# Swapping side chains on a minibinder for RimP

On one helix of RimP, a greasy valine sits among acidic neighbours, beside a strand whose backbone is open for pairing. Our target is this ribosome maturation factor from Bacillota, and our binder is a 94-residue miniprotein.

Target sequence: MSKSIAKQALEIAAGHAKKMNIEVLDAEYVKEGNERYLRVYLYKPEGISVDDCEFVHKAIDKEIDDLDIRESYYLEVSSPGYDKNLRTEREFEIYMNSEVEVSLYKAMDNQKKFTGTLKDRDSENTTLLINDSLKIFDNKNIAKITRAFKL

Starting binder: MAKKKKLKLKDVDLDEFDPEQAKLVKILFRFVDDITNLQIEEFEDDDGRKIIEVSAEAKDEGEPLLTLRVKDGDDGPPHFKIRRKKNLDEEEEQ

Here is the predicted structure of the unmutated complex.
């Protein structure tokens, strides 16, 4: 059974990142405009430095070449930005009880975007606390979840 | 391989750069020994954050572009990104 390019990159990066107590939160291989990007996102509780990004980038370079990607692409190693879509179980663990924005495919209550405190996430549903009330979203209707910083 | 005038780290006067720029230039040279077209840009993104972008071309071994990008801003943790282009010639042949 073959693994996606993104999954293989994540496994390669995670193996090296452990040496420096760096966690790989996610990886993706996507086309945006005319360019392709293989992205690896790093995490540490104290924050990711540019030196951490350099270490992992250099460590994985040759093994990424072995994935035999034929197209031109960017190999990108970064800290997660504010606009990163939260996707993995680990990301939901890390950002539990933080402010997030949920964007929906189909509107609920005439709104497609909701901001609140992340309270729960399972395989079917995501729950936010909004204005002292819990609101439950069907994961199939969620287009993306990003971090939200306070007003 | 014909090596024209290439810039090494020792040829760069790091005192001409502020400390943040100088650090990024040093990191760039740790990816490659020789570069051409060293460029340093500072600009604001759509969120009003300062971006320092250091880029260069290194044409040895098929890696002609290395871009190192740093976001620095007032409203959250700094965001660091190192981006390197690979397989530049893949679809340019007919």
């Amino acid at each position: 059974m073959s693994k996606s390019i993104a999954k293989q990159a994540l496994e390669i990066a995670a193996g090296h990142a452990k040496k420096m107590n760096i966690e790989v939160l996610d990886a993706e291989y996507v086309k945006e405009g005319n360019e392709r990007y293989l992205r690896v996102y790093l995490y540490k509780p104290e924050g990711i430095s540019v030196d951490d990004c350099e270490f992992v980038h250099k460590a994985i370079d040759k093994e990424i070449d072995d994935l035999d990607i034929r197209e031109s692409y960017y190999l990108e190693v970064s800290s997660p930005g504010y606009d990163k879509n939260l996707r993995t179980e680990r990301e939901f663990e890390i950002y539990m009880n933080s402010e997030v924005e949920v964007s929906l495919y189909k509107a609920m209550d005439n709104q497609k975007k909701f901001t609140g405190t992340l309270k729960d996430r399972d395989s079917e549903n995501t729950t936010l606390l909004i204005n002292d009330s819990l609101k439950i979203f069907d994961n199939k209707n969620i287009a993306k979840i990003t971090r939200a910083f306070k007003l | 391989m014909a090596k024209k005038k290439k810039l090494k780290l020792k040829d760069v006067d790091l005192d001409e750069f502020d400390p943040e720029q100088a650090k990024l230039v040093k990191i760039l040279f740790r990816f490659v020994d020789d570069i051409t077209n060293l460029q340093i840009e500072e600009f604001e993104d759509d969120d009003g954050r300062k971006i320092i972008e250091v880029s260069a071309e290194a044409k040895d071994e098929g890696e002609p572009l290395l871009t190192l990008r740093v976001k620095d801003g007032d409203d959250g943790p700094p965001h660091f990104k190192i981006r390197r282009k690979k397989n530049l010639d893949e679809e340019e042949e007919q």

That valine is the target's V50. The binder rests its first helix against V50 through K58, and pairs its fourth strand with the target's Y73 through S79. Nothing here is measured in a lab: every structure and outcome is computed. Each variant is compared with the baseline, the best design so far.

## L68F and N87Q

With L68F and N87Q, the binder is predicted to bind worse. Its L68, on the third strand, has no steady target contact, while its loop residue N87 hydrogen bonds to the backbone of target I69 and E71. Longer glutamine might miss those partners, or phenylalanine might crowd the fold, but the variant yields no reliable complex to inspect.

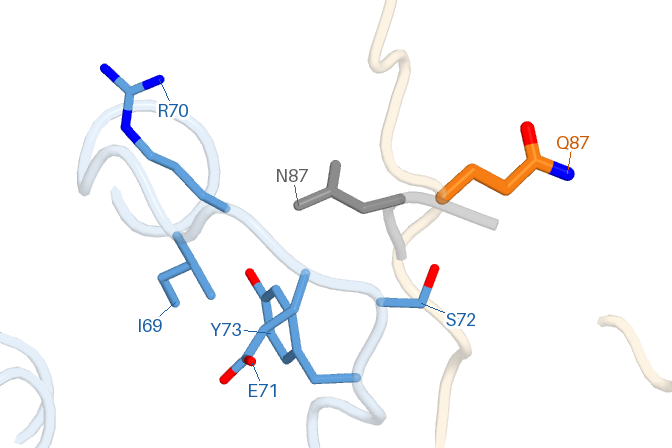
Close-up of N87Q beside target I69 through Y73, with the old side chain gray, the new one orange and target residues blue. Each close-up shows one of several predicted models, with close polar atoms joined by dashes; the text follows the consensus of the predictions, so the two can differ.

## F31G

F31G reduces predicted binding and leaves the binder's placement uncertain. In the baseline, this first-helix ring lies against target E54, H57 and K58. Glycine removes that surface and favors helices poorly, and either could explain the drop.

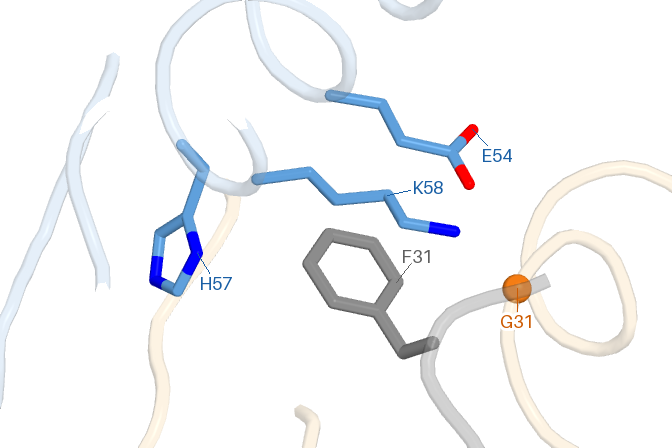
F31G with target E54, H57 and K58.

## R83K

Predicted binding is essentially unchanged by R83K. On the binder's fourth strand, lysine leans on target Y74 and E76 as arginine does, but loses the salt bridge to E76. That bridge seems dispensable, at least while the side chain stays long and positive.

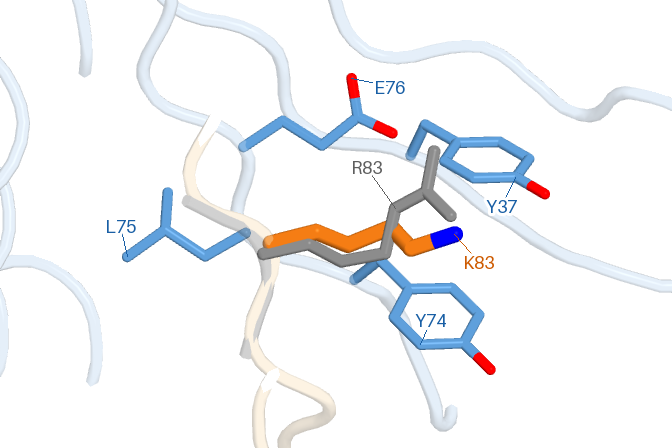
R83K with target Y37, Y74, L75 and E76.

## F80Y

F80Y is predicted to bind far better and becomes the baseline. Either ring at this fourth-strand position nestles against target I48, S49 and V50, while the backbone bonds to S79. Elsewhere, binder R49 and D74 now touch target F149, and binder P77 reaches target G47. The added hydroxyl shows no hydrogen bond of its own, so local contacts don't explain the gain.

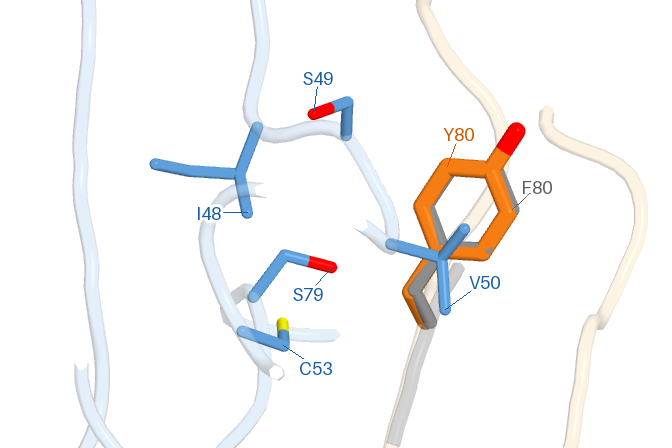
F80Y with target I48, S49, V50, C53 and S79.

## R49V and P78K

Computed binding goes up with R49V and P78K, and both swaps are carried forward. Valine, a good strand former, gives up the contact that R49 makes with target F149 from the binder's second strand. Loop position 78 only grazes the target as either proline or lysine.

The gains appear elsewhere: binder L24 meets target V50, E63 hydrogen bonds to target Y74, and P77 shifts from target G47 to F149. Binder F31 lets go of target E54, and binder D74 leaves F149. The interface may be settling differently, though neither swap can be credited alone.

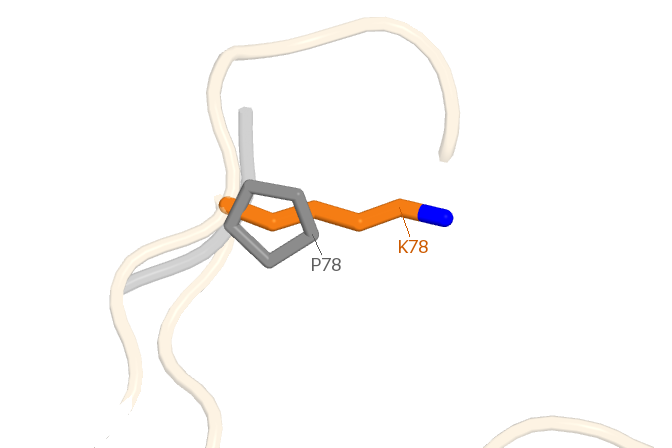
P78K, with no target residue near enough to be drawn.

## R83E and D89E

Together, R83E and D89E make a far poorer predicted binder. Binder E83 still lies against target Y74 and E76, but now puts a negative charge beside E76. The binder's E63 and P77 also lose their holds on Y74 and F149. Loop position 89 has no steady contact before or after, so repulsion at 83 is the likelier cause. That would fit lysine being tolerated there.

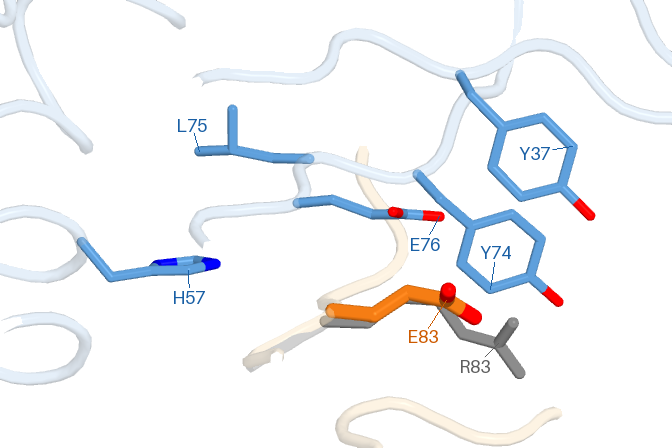
R83E with target Y37, H57, Y74, L75 and E76.

## K71R and K86R

K71R plus K86R leaves computed binding about where it was. The binder's loop position 71 touches target F149 either way. On the fourth strand, R86 keeps lysine's salt bridges to target D61 and D65, its packing against Y73 and L75, and its backbone pairing with Y73. A hydrogen bond to the D61 backbone disappears without evident cost.

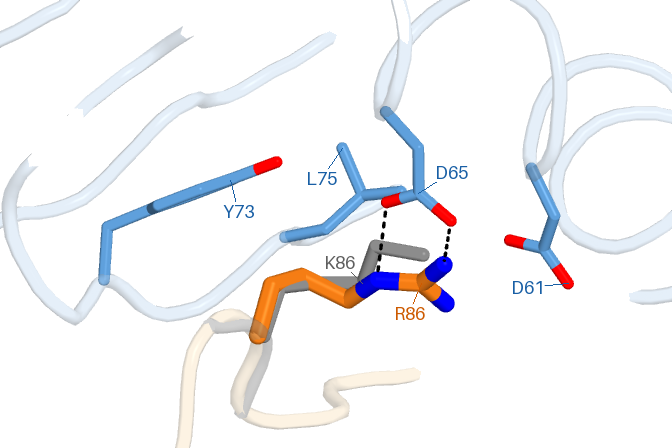
K86R with target D61, D65, Y73 and L75.

## K71R

On its own, K71R makes no real difference to predicted binding. Lysine and arginine both offer a long, positively tipped chain to the target's F149 ring, which apparently accepts either.

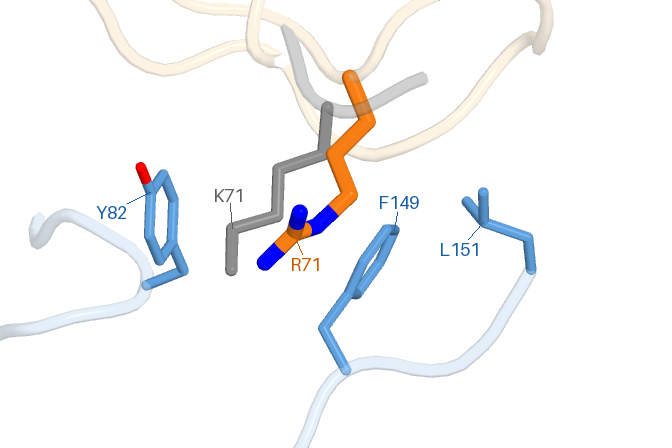
K71R with target Y82, F149 and L151.

## I27D and I82L

Predicted binding falls sharply with I27D and I82L, and no dependable complex emerges. In the baseline, binder I27 on the first helix covers target V50 and E54, while I82 on the fourth strand fits against V50, C53, E54 and H57. Aspartate brings charge into this greasy contact, and leucine changes its shape. This variant cannot separate the two effects.

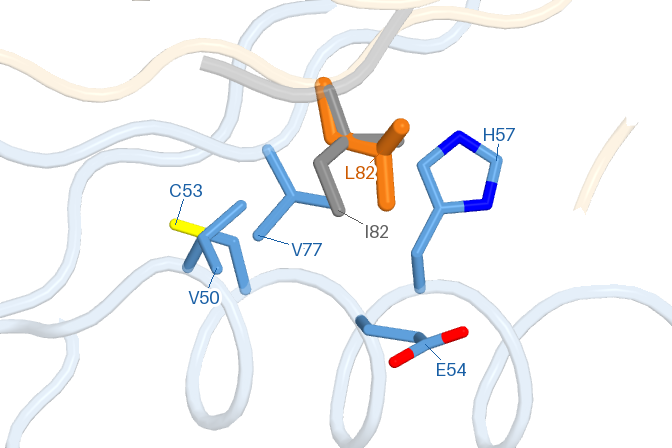
I82L with target V50, C53, E54, H57 and V77.

## K85P

K85P is predicted to impair binding. Proline on the binder's fourth strand still touches target Y74 but cannot make lysine's salt bridge to E35. Binder N87 gains a backbone bond to target S72, while E63 loses Y74 and R30 stops packing against E54. The missing charge probably matters, and proline may also strain the paired strand.

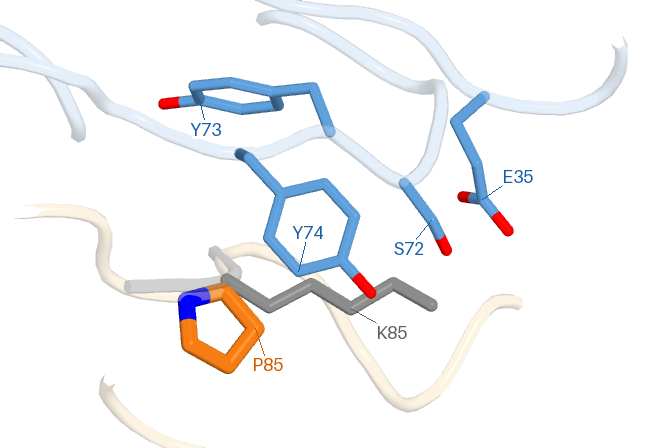
K85P with target E35, S72, Y73 and Y74.

## G62R and D89K

Computed binding goes down with G62R and D89K, both in binder loops. G62 brushes target Y74, whereas neither new side chain finds a steady partner, and binder R30 loses its packing against target E54. The loop may need glycine's flexibility, but the contacts offer no clear cause.

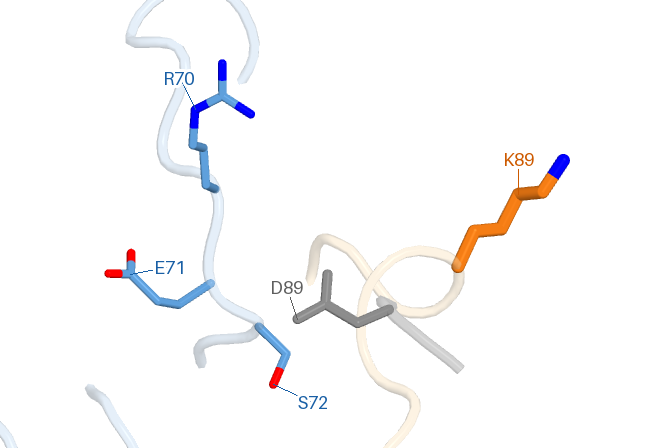
D89K with target R70, E71 and S72.

## N37M

The N37M variant is predicted to bind worse. This position on the binder's first strand has no steady target contact with either side chain. Binder R30 again loses its packing against target E54, but the contacts don't reveal why.

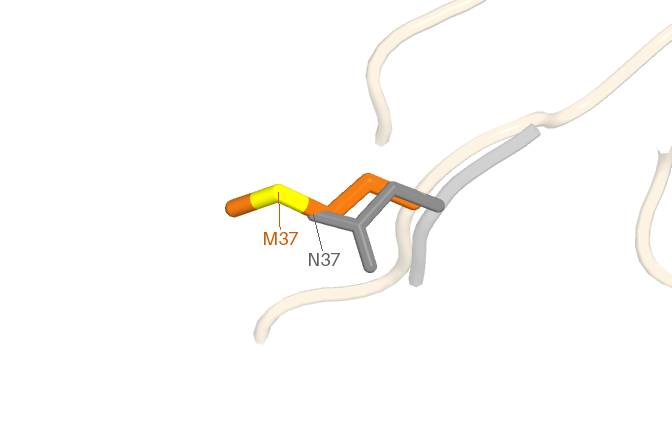
N37M, with no target residue within drawing range.

## L24M and I27R

L24M with I27R is predicted to bind much worse, with no trustworthy placement on the target. Both original first-helix residues press against target V50, and I27 also touches E54. Arginine might seem a match for that acid, but its bulk and charge probably suit the valine poorly. Methionine's share of the loss is unknown.

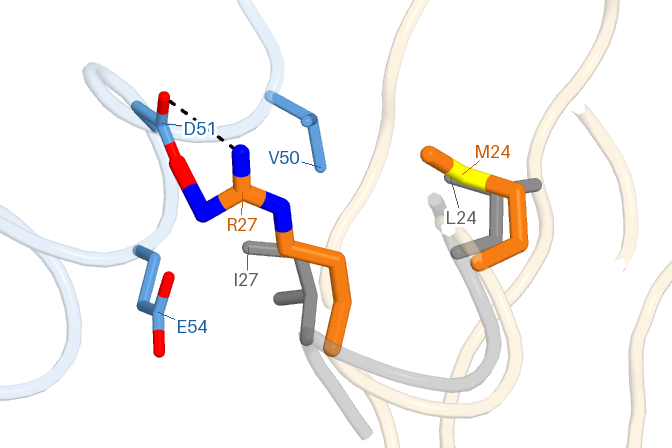
I27R and L24M with target V50, D51 and E54.

## K86R

By itself, K86R leaves predicted binding level with the baseline. The binder again bridges to target D61 and D65 and lies against Y73 and L75, suggesting that either long, positive side chain serves.

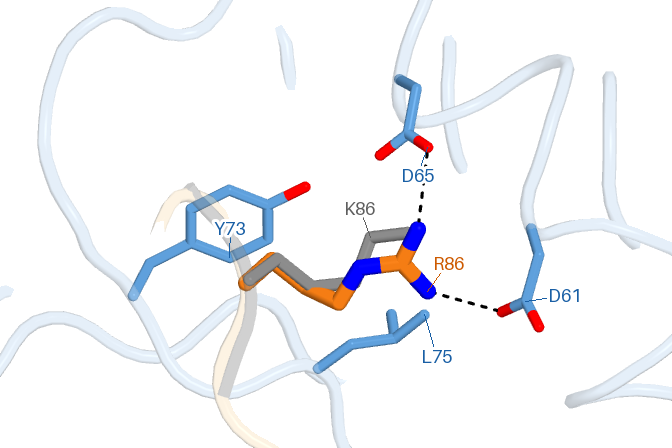
K86R beside target D61, D65, Y73 and L75.

## D72K and K85P

Combining D72K with K85P lowers computed binding. The binder's loop position 72 makes no steady contact with either charge. P85 again forfeits the salt bridge to target E35, with the same shifts elsewhere as before, so the proline is probably enough to explain the result.

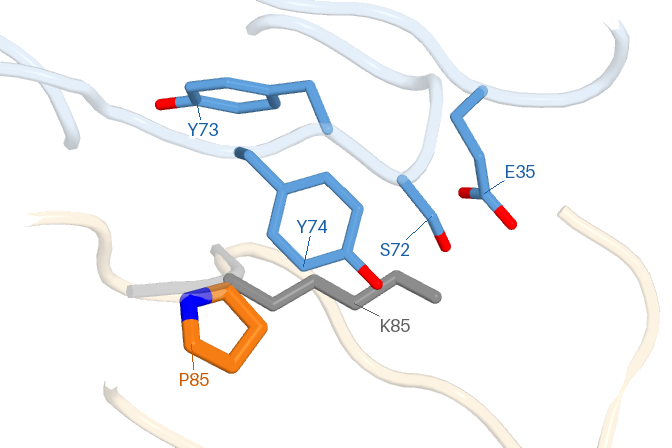
K85P beside target E35, S72, Y73 and Y74.

## F31T and Y80F

F31T and Y80F are predicted to impair binding severely. Small threonine only skims target E54 and K58, where the binder's F31 ring rests on H57 and K58. F80 keeps tyrosine's local contacts, yet binder L24, E63 and P77 lose target V50, Y74 and F149, respectively. Both swaps plausibly contribute, given the earlier results for F31G and F80Y.

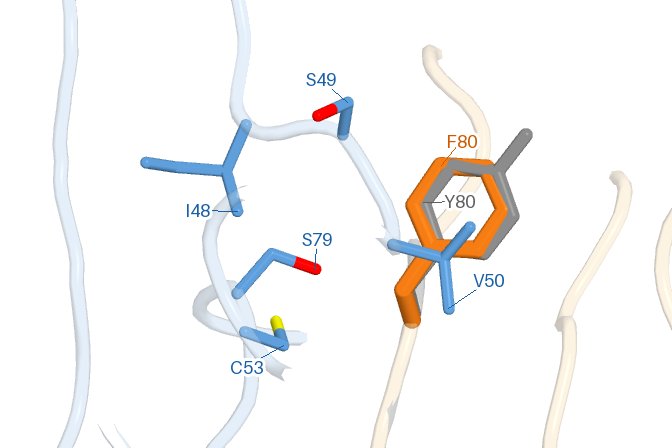
Y80F with target I48, S49, V50, C53 and S79.

## I27D

I27D alone gives a far poorer predicted binder, with no reliable complex. Aspartate likely removes the binder's hydrophobic cover over target V50 while setting an acid near E54. This swap is enough for a large loss, so the effect of I82L in the earlier pair remains unknown.

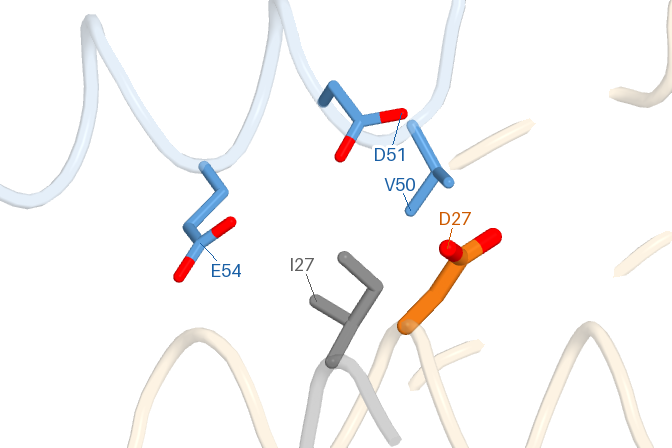
I27D laid onto the earlier design's pose, with target V50, D51 and E54.

## The resulting design

The best design carries R49V, P78K and F80Y. It is predicted to bind far better than the start, and its interface is modelled with confidence.

Final binder: MAKKKKLKLKDVDLDEFDPEQAKLVKILFRFVDDITNLQIEEFEDDDGVKIIEVSAEAKDEGEPLLTLRVKDGDDGPKHYKIRRKKNLDEEEEQ

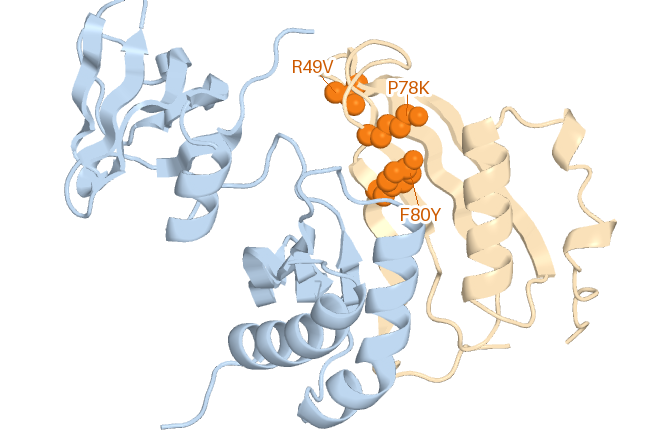
The whole final complex, with the target pale blue, the binder pale orange and side chains that differ from the start as orange spheres.

## What RimP wants from a binder

The predictions favor hydrophobic cover around target V50, supplied by binder L24, I27, Y80 and I82. Tyrosine is preferred over phenylalanine at 80, and the large ring of F31 suits target H57 and K58.

They also favor an intact fourth strand, paired through the backbone at binder positions 80, 82, 84 and 86, with long, positive side chains facing the target's acids. K81 and R83 meet E76, K85 meets E35, and K86 meets D61 and D65. Lysine and arginine look interchangeable at 83 and 86, as they do at 71 against target F149. On the helix, binder K23 and R30 answer target D51 and E54, though neither is tested by a swap.

The computed results argue against charge at binder position 27, a small residue at 31, proline at 85 and, probably, an acid at 83. Positions away from the interface need care too, since even N37M reduces predicted binding.